Student: The target is a host attachment protein from Pseudoxanthomonas: MSITWILVADRSRARLLSLDSDEGLVRQLECFTNAEGRMRPRELESDRPPTTHDRFGHGRHAVEPHTPSARKVADRFAQQVRDALESGRSEHAFDELVLIAPARFLGALHHAMGPHLRERVALQIAKELTGADERSILSHIERALQQKVEAPSSQATG

The starting nanobody is: QVQLQESGGGLVQAGGSLRLSCAASGYTLMLFAMGWYRQAPGKEREFVAAITRRGSTNYADSVKGRFTISRDNAKNTVYLQMNSLKPEDTAVYYCAASLVAYGGYGYWGQGTQVTVSS

Computed backbone of the complex, before any changes:
């Protein structure tokens, strides 16, 4: 069986697609929404400072807001997405993984992933494609695969 | 500069045979279909034959019964056995590959010339 999972994500949402190479079919498996990432910065800062602790975690003193930073929100979302990918890996749901996300969020995903999951990553594309249709996503994958073969020593991510 | 590498083209007399090969390299586990297109001078590129990972085949009417496509998934290689060649088969033959059963082909070789003399 030859199944590729394609994750298309940014800090606010992710789409998980499955490419079945035996059937030549793509299916959307799951969508993830980062509720914290959808909140405007003003809404994220609406909570009153606590007298002793931050409401979203470990104790932090008055120099930081009560709401998580944009980086912390993105890191937690990357962990949520990673958990779904790791579940699929452990259940043998895919053979290879393609990651498509802006460079900063790719970094967050990479930091959240263990070595076994990282080894499944066949391709990374640093683009914001969460709003793109399936044909556009596939076209970017095709282009990136051809570019990787043609110029492996000059890859910016290598 | 080619992901897909064709070989086996050349000059042959009418009635003769040729076998084309196309090897794919890189991340080829994703390739659903591989096949062949051809383009004669002054004409549009046309479909010749395709084969899926599971071995399902499709042929242009003009080549049915004369051409046979086959695939070695372990080598990521597709073959086109061309028998009973006619001058009308003269063209550049391009290897092509796709990720899905629908839409166009996203990967193309540079082509190999097949010339059939009368």
């Amino acid at each position: 069986m030859s199944i590729t999972w394609i994750l298309v994500a940014d800090r606010s949402r992710a789409r998980l697609l499955s490419l079945d190479s035996d059937e030549g079919l793509v299916r959307q498996l799951e969508c993830f929404t980062n509720a914290e990432g959808r909140m405007r910065p003003r809404e994220l800062e609406s909570d009153r400072p606590p007298t002793t602790h931050d409401r979203f975690g470990h104790g932090r003193h008055a120099v930081e807001p009560h709401t998580p930073s944009a980086r912390k929100v993105a890191d937690r979302f990357a962990q949520q997405v990673r958990d779904a990918l790791e579940s699929g890996r452990s259940e043998h749901a895919f053979d290879e993984l393609v990651l498509i996300a802006p460079a900063r969020f790719l970094g967050a995903l990479h930091h959240a992933m263990g070595p076994h999951l990282r080894e499944r990553v066949a391709l990374q594309i640093a683009k914001e494609l969460t709003g793109a249709d399936e044909r556009s996503i596939l076209s970017h994958i095709e282009r990136a695969l051809q570019q990787k073969v043609e110029a492996p020593s000059s890859q910016a991510t290598g | 500069q080619v992901q897909l590498q064709e070989s086996g083209g050349g000059l042959v007399q009418a009635g003769g045979s040729l076998r084309l090969s196309c090897a794919a390299s890189g991340y080829t586990l994703m390739l659903f279909a591989m096949g062949w297109y051809r383009q004669a001078p002054g004409k549009e590129r046309e479909f010749v034959a395709a084969i899926t990972r599971r071995g399902s085949t499709n042929y242009a009417d003009s080549v049915k019964g004369r051409f046979t496509i086959s695939r070695d998934n372990a080598k990521n290689t597709v073959y086109l056995q061309m028998n009973s060649l006619k001058p009308e088969d003269t063209a550049v033959y391009y290897c092509a590959a796709s990720l899905v059963a629908y839409g166009g082909y996203g990967y193309w070789g540079q082509g190999t010339q097949v010339t059939v003399s009368s």

Every structure and effect on binding discussed here comes from computation, not experiment.

What does the first step, L29R/A101R/Y102G, do, with each chain numbered sequentially?

Tutor: It is predicted to be helpful. In CDR1, Leu29 rested against target Glu96, and Arg29 adds a salt bridge there. In CDR3, Arg101 keeps alanine's backbone hydrogen bond to target Gly24 and forms a salt bridge with Glu23. Gly102 gives up tyrosine's hydrogen bond to target Glu134. Positive charge plausibly suits this acidic surface, though no mutation is isolated. This becomes the working design.

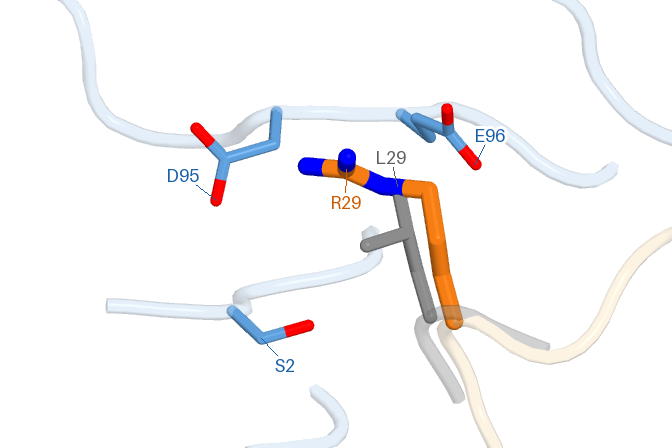
L29R near target Ser2, Asp95 and Glu96, with the old side chain gray, the new one orange and target residues blue. Each close-up shows one of several predicted models, with close polar atoms joined by dashes; the text counts only contacts that most of the models share.

Student: What about L99F/R101I?

Tutor: The calculation strongly disfavors it and cannot place the nanobody reliably. Leu99 lay against Ile141 and Glu142 on a target helix, where phenylalanine may be too bulky. Isoleucine cannot reproduce Arg101's salt bridge.

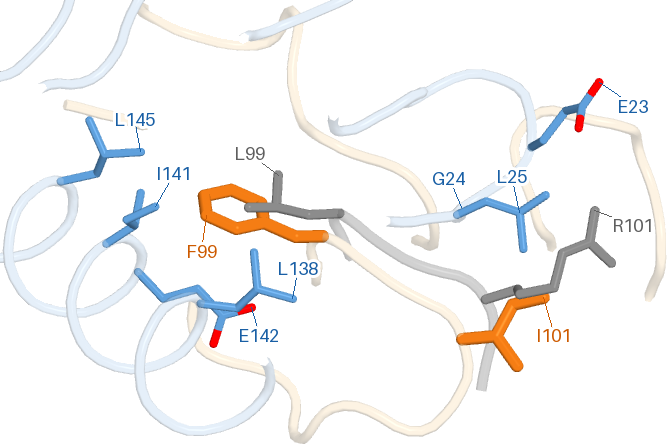
L99F/R101I beside target Glu23, Gly24, Ile141 and Glu142.

Student: And F32L/Y107N?

Tutor: The predicted effect is strongly negative, with no dependable binding mode. Two aromatic rings go: Phe32 in CDR1 covered target Asp22, Glu23 and Gly24, while Tyr107 in CDR3 met Glu142, Leu145 and Gln146. Smaller side chains may cover less surface.

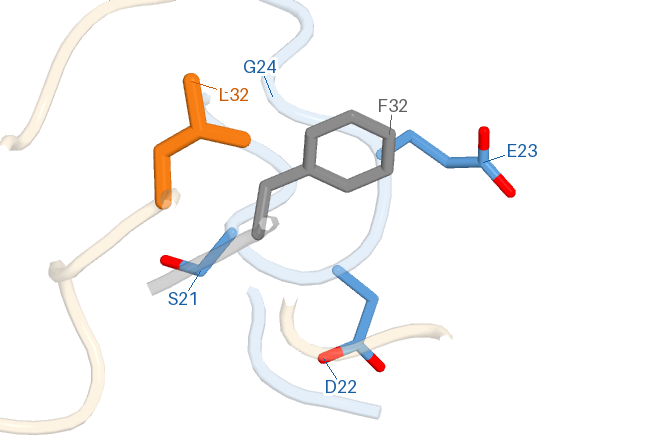
F32L beside target residues Ser21 through Gly24.

Student: How does M30Y/L99K/Y107M fare?

Tutor: It is predicted to be very harmful, and the complex is uncertain. Met30 in CDR1 nestled among target Thr4, Leu19 and Ile141, where a rigid ring may fit poorly. Lysine also brings charge to a position that touched target Ile141, and Tyr107's ring is lost.

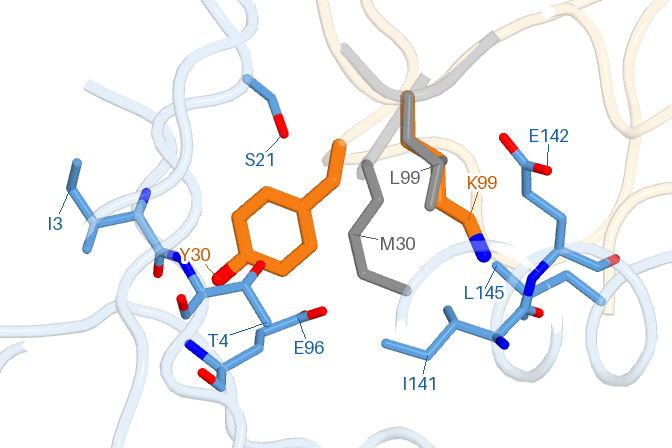
M30Y/L99K laid onto the earlier design's pose, near target Thr4, Ser21, Ile141 and Glu142.

Student: What happens with R53Y/S98K/L99Q?

Tutor: This is heavily disfavored by the calculation, leaving no trustworthy arrangement. Arg53 in CDR2 had a salt bridge to target Asp22, which tyrosine cannot make. Glutamine replaces hydrophobic Leu99, while Ser98 had no persistent target contact to lose.

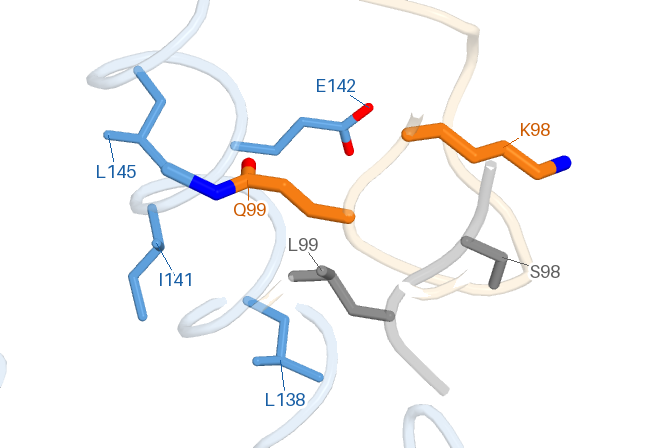
L99Q/S98K near target Leu138, Ile141, Glu142 and Leu145.

Student: And R29G/R53Q?

Tutor: The predicted effect is large and negative. Gly29 only brushes target Ser2 and Ser21, and Gln53 hardly reaches Ser21 and Asp22. The salt bridges these positions made to target Glu96 and Asp22 vanish, which suggests that the charge pairing matters.

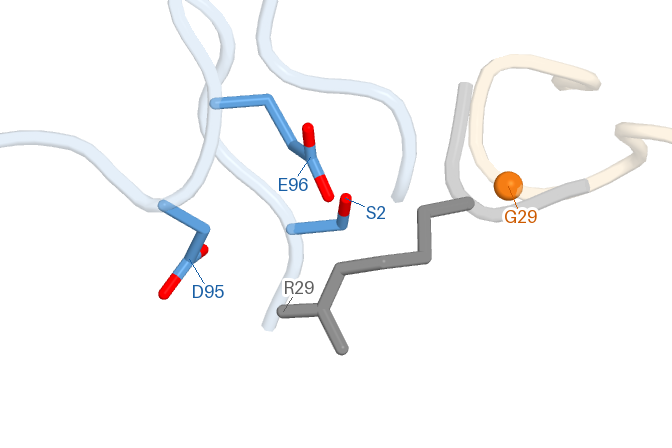
R29G near target Ser2, Asp95 and Glu96.

Student: What does L99Y/G106P do?

Tutor: It is predicted to be very harmful, and no reliable complex emerges. Tyrosine may crowd Leu99's place on the target helix. Gly106 only skimmed target Glu142 and Gln146, but proline could restrict the CDR3 backbone.

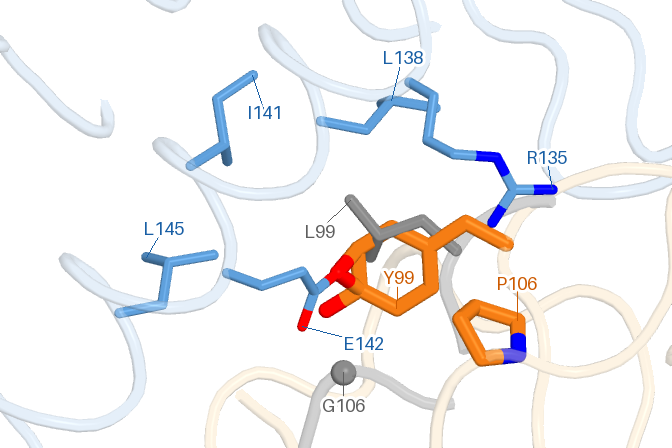
L99Y/G106P near target Arg135, Leu138, Ile141 and Glu142.

Student: How about F32I/G106S?

Tutor: The calculation strongly disfavors it, again leaving the placement unresolved. Branched isoleucine may be a poor substitute for Phe32's flat face over the target's Asp22 to Gly24 stretch, although Ser106 could contribute.

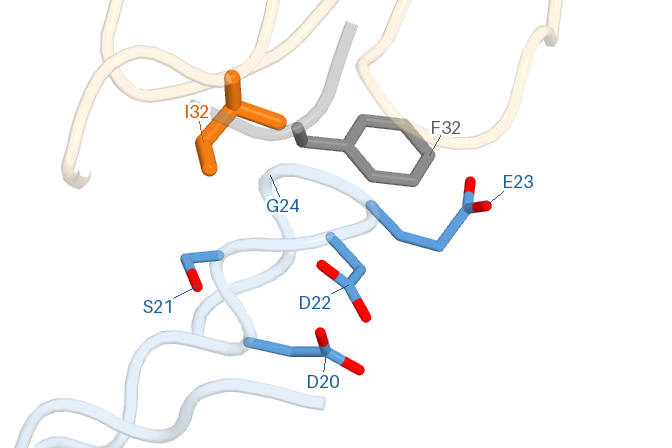
F32I beside target residues Asp20 through Gly24.

Student: And M30E/R101N?

Tutor: Its predicted effect is strongly negative, with the binding mode in doubt. Glutamate would bring charge to Met30's hydrophobic neighbors, target Leu19 and Ile141. Asparagine removes the charge that paired Arg101 with target Glu23.

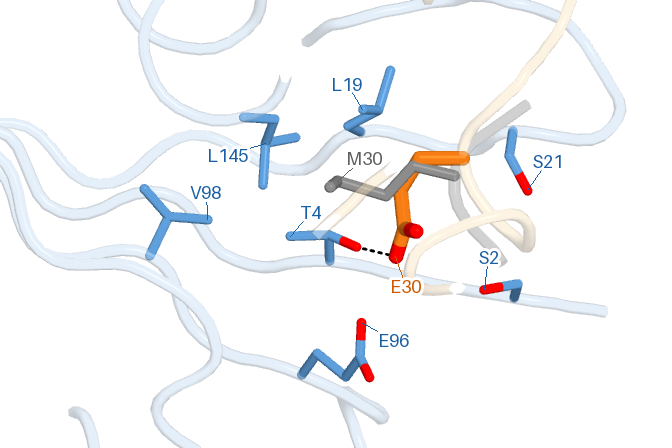
M30E near target Thr4, Leu19, Glu96 and Val98.

Student: What comes of L31F/Y105P?

Tutor: The calculation favors it. Phe31 in CDR1 merely grazes target Ser21, as leucine did, and neither tyrosine nor proline at 105 in CDR3 makes lasting contact. The contacts do not explain the gain, though loop shape might. Both mutations join the working design.

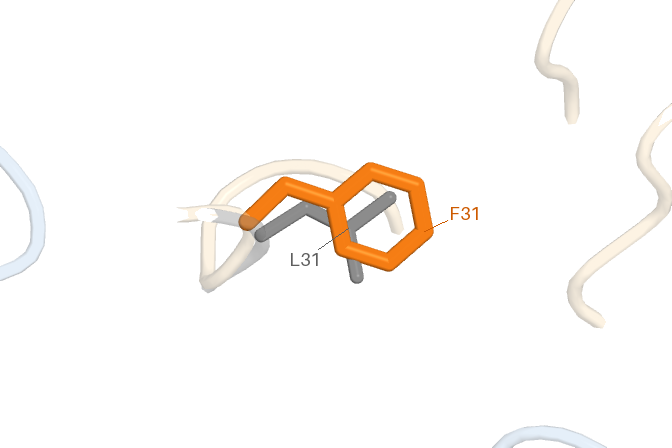
L31F, with no target residue close enough to be drawn.

Student: What about Y27N/M30Y/G106E?

Tutor: It is predicted to be very harmful, despite new contacts. In CDR1, Asn27 keeps Tyr27's contact with target Leu145 and gains a backbone hydrogen bond to Gln146, but loses Glu96 and Ala122. Tyr30 hydrogen-bonds to target Glu96 but lacks Met30's Thr4 contact and backbone bond to Ser21. Glu106 forms a salt bridge with target Arg135. The additions apparently fail to compensate.

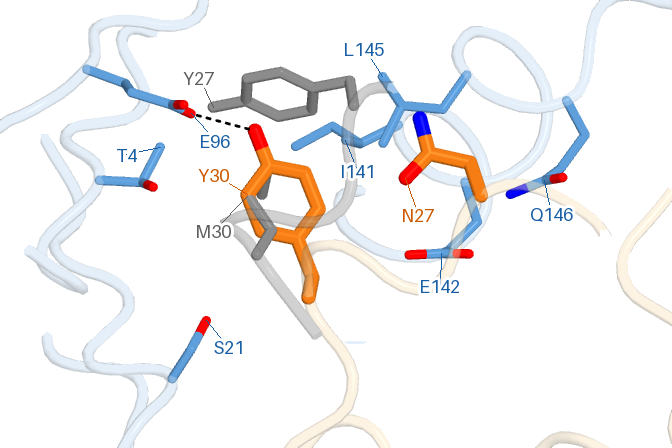
M30Y/Y27N near target Ser21, Glu96, Leu145 and Gln146.

Student: And R29P/F32Y?

Tutor: The pair is heavily disfavored by the calculation. Tyr32 covers the same target residues as phenylalanine, but Pro29 loses the salt bridge to target Glu96 and the backbone hydrogen bond to Ser2. That makes proline the likelier cause, though it is not isolated.

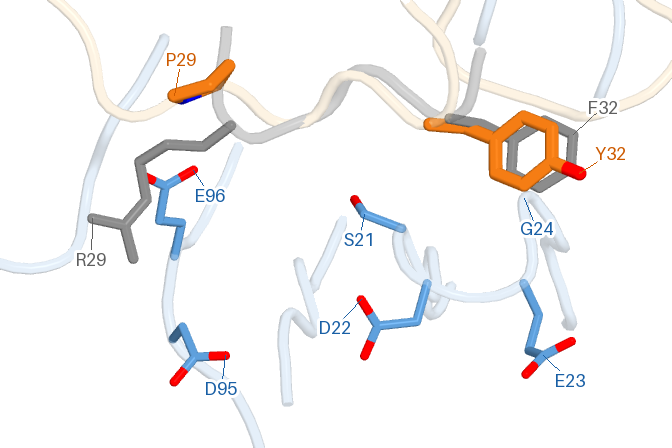
F32Y/R29P near target Asp22, Glu23, Gly24 and Glu96.

Student: How does S98T/G106A fare?

Tutor: The predicted effect is positive. Ala106 sits against target Glu142, which glycine scarcely reached, so its methyl group may fill a small gap. Thr98, like serine, makes no steady contact, and binder Val100 loses touch with target Gly24. Either mutation could be responsible, and both enter the working design.

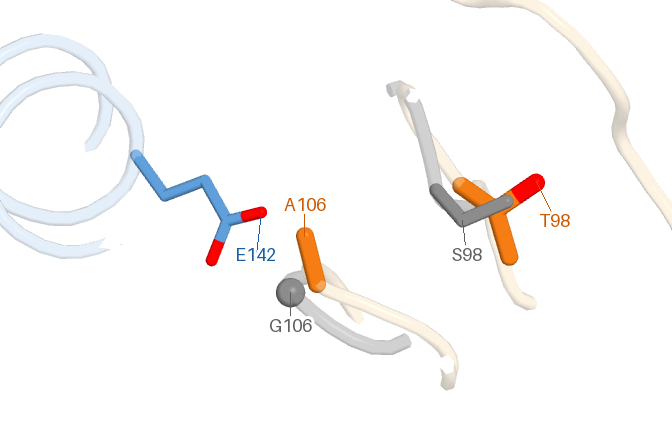
G106A/S98T near target Glu142.

Student: What does Y27S/L99V/Y107N do?

Tutor: It is predicted to be harmless, with no clear gain, so the working design stays. Ser27 gives up most of tyrosine's contacts. Val99 keeps target Glu142 and adds Leu19, while Asn107 hydrogen-bonds to the backbone of target Leu145 instead of Glu142. Since Y107N is tolerated here, F32L looks more suspect in their earlier pairing, although the background differs.

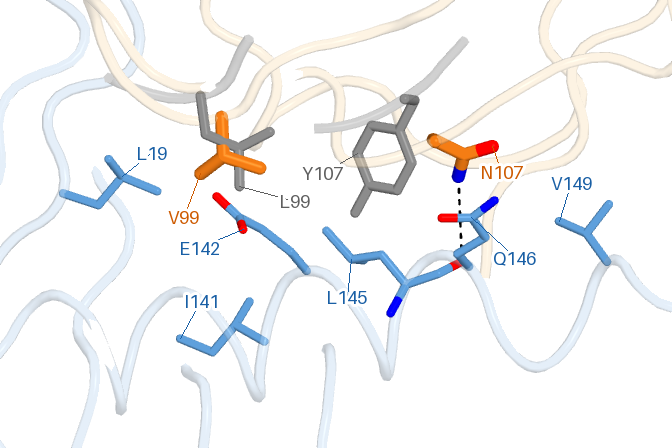
Y107N/L99V near target Leu19, Glu142, Leu145 and Gln146.

Student: And Y27Q/R53Y?

Tutor: The calculation strongly disfavors it. Gln27 hydrogen-bonds to the backbone of target Ala122 but loses Glu96 and Leu145. Tyr53 makes only glancing contact with target Asp22, without a salt bridge. The nanobody shifts, and Arg29's bridge to target Glu96 breaks too. Position 27 accepted serine, so losing Arg53 is the likelier problem.

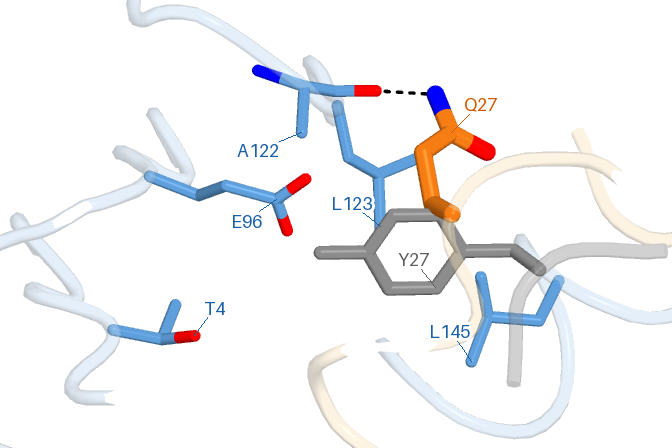
Y27Q near target Glu96, Ala122 and Leu145.

Student: What about V100G/R101A/A106Y?

Tutor: It is predicted to be very harmful, with no credible placement. Glycine removes the side chain that met target Leu138, alanine cannot bridge to Glu23, and tyrosine may overfill the space beside Glu142. The starting design had a defined pose with Ala101, so that reversal alone may not explain this.

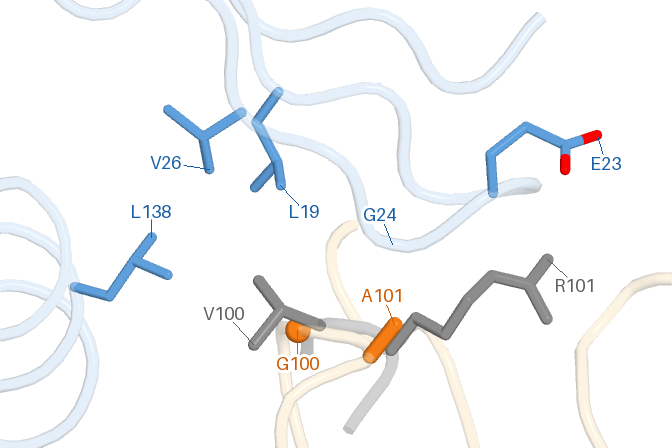
R101A/V100G near target Glu23, Gly24, Val26 and Leu138.

Student: Which design is best overall, and what does this target want?

Tutor: The best carries L29R/L31F/S98T/A101R/Y102G/Y105P/G106A. It is strongly favored over the start, and its predicted interface is confident: QVQLQESGGGLVQAGGSLRLSCAASGYTRMFFAMGWYRQAPGKEREFVAAITRRGSTNYADSVKGRFTISRDNAKNTVYLQMNSLKPEDTAVYYCAATLVRGGGPAYWGQGTQVTVSS

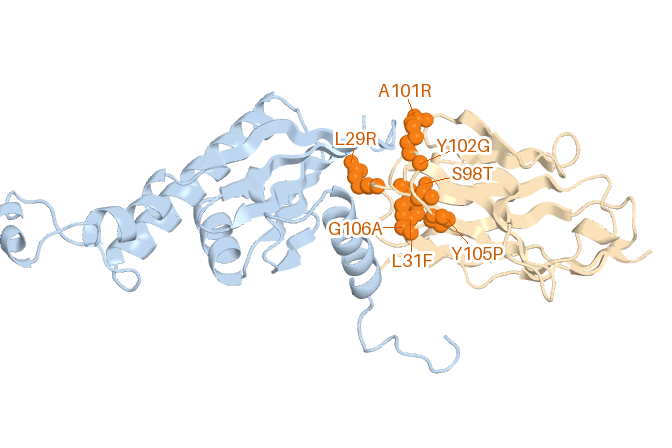
The final complex, with the target pale blue, the binder pale orange and side chains that differ from the start as orange spheres.

Tutor: The predictions favor positive charge facing the target's acidic residues: binder Arg29 at Glu96, Arg53 and Arg54 at Asp22, and Arg54 and Arg101 at Glu23. They also favor keeping binder Phe32 over the Asp22 to Gly24 stretch, and flexible, hydrophobic Met30 against target Leu19 and Ile141.

Along the target helix, they favor modest nonpolar side chains: leucine or valine at binder position 99 and alanine at 106 beside Glu142, with Val100 against Leu138. Binder Tyr27 and Tyr107 add contact but appear replaceable in at least one combination.

The calculation disfavors variants that remove the arginines at 29, 53 or 101, replace Met30 or Phe32, or put aromatic or polar residues at 99. Because mutations always came in groups, these preferences for individual positions remain inferences.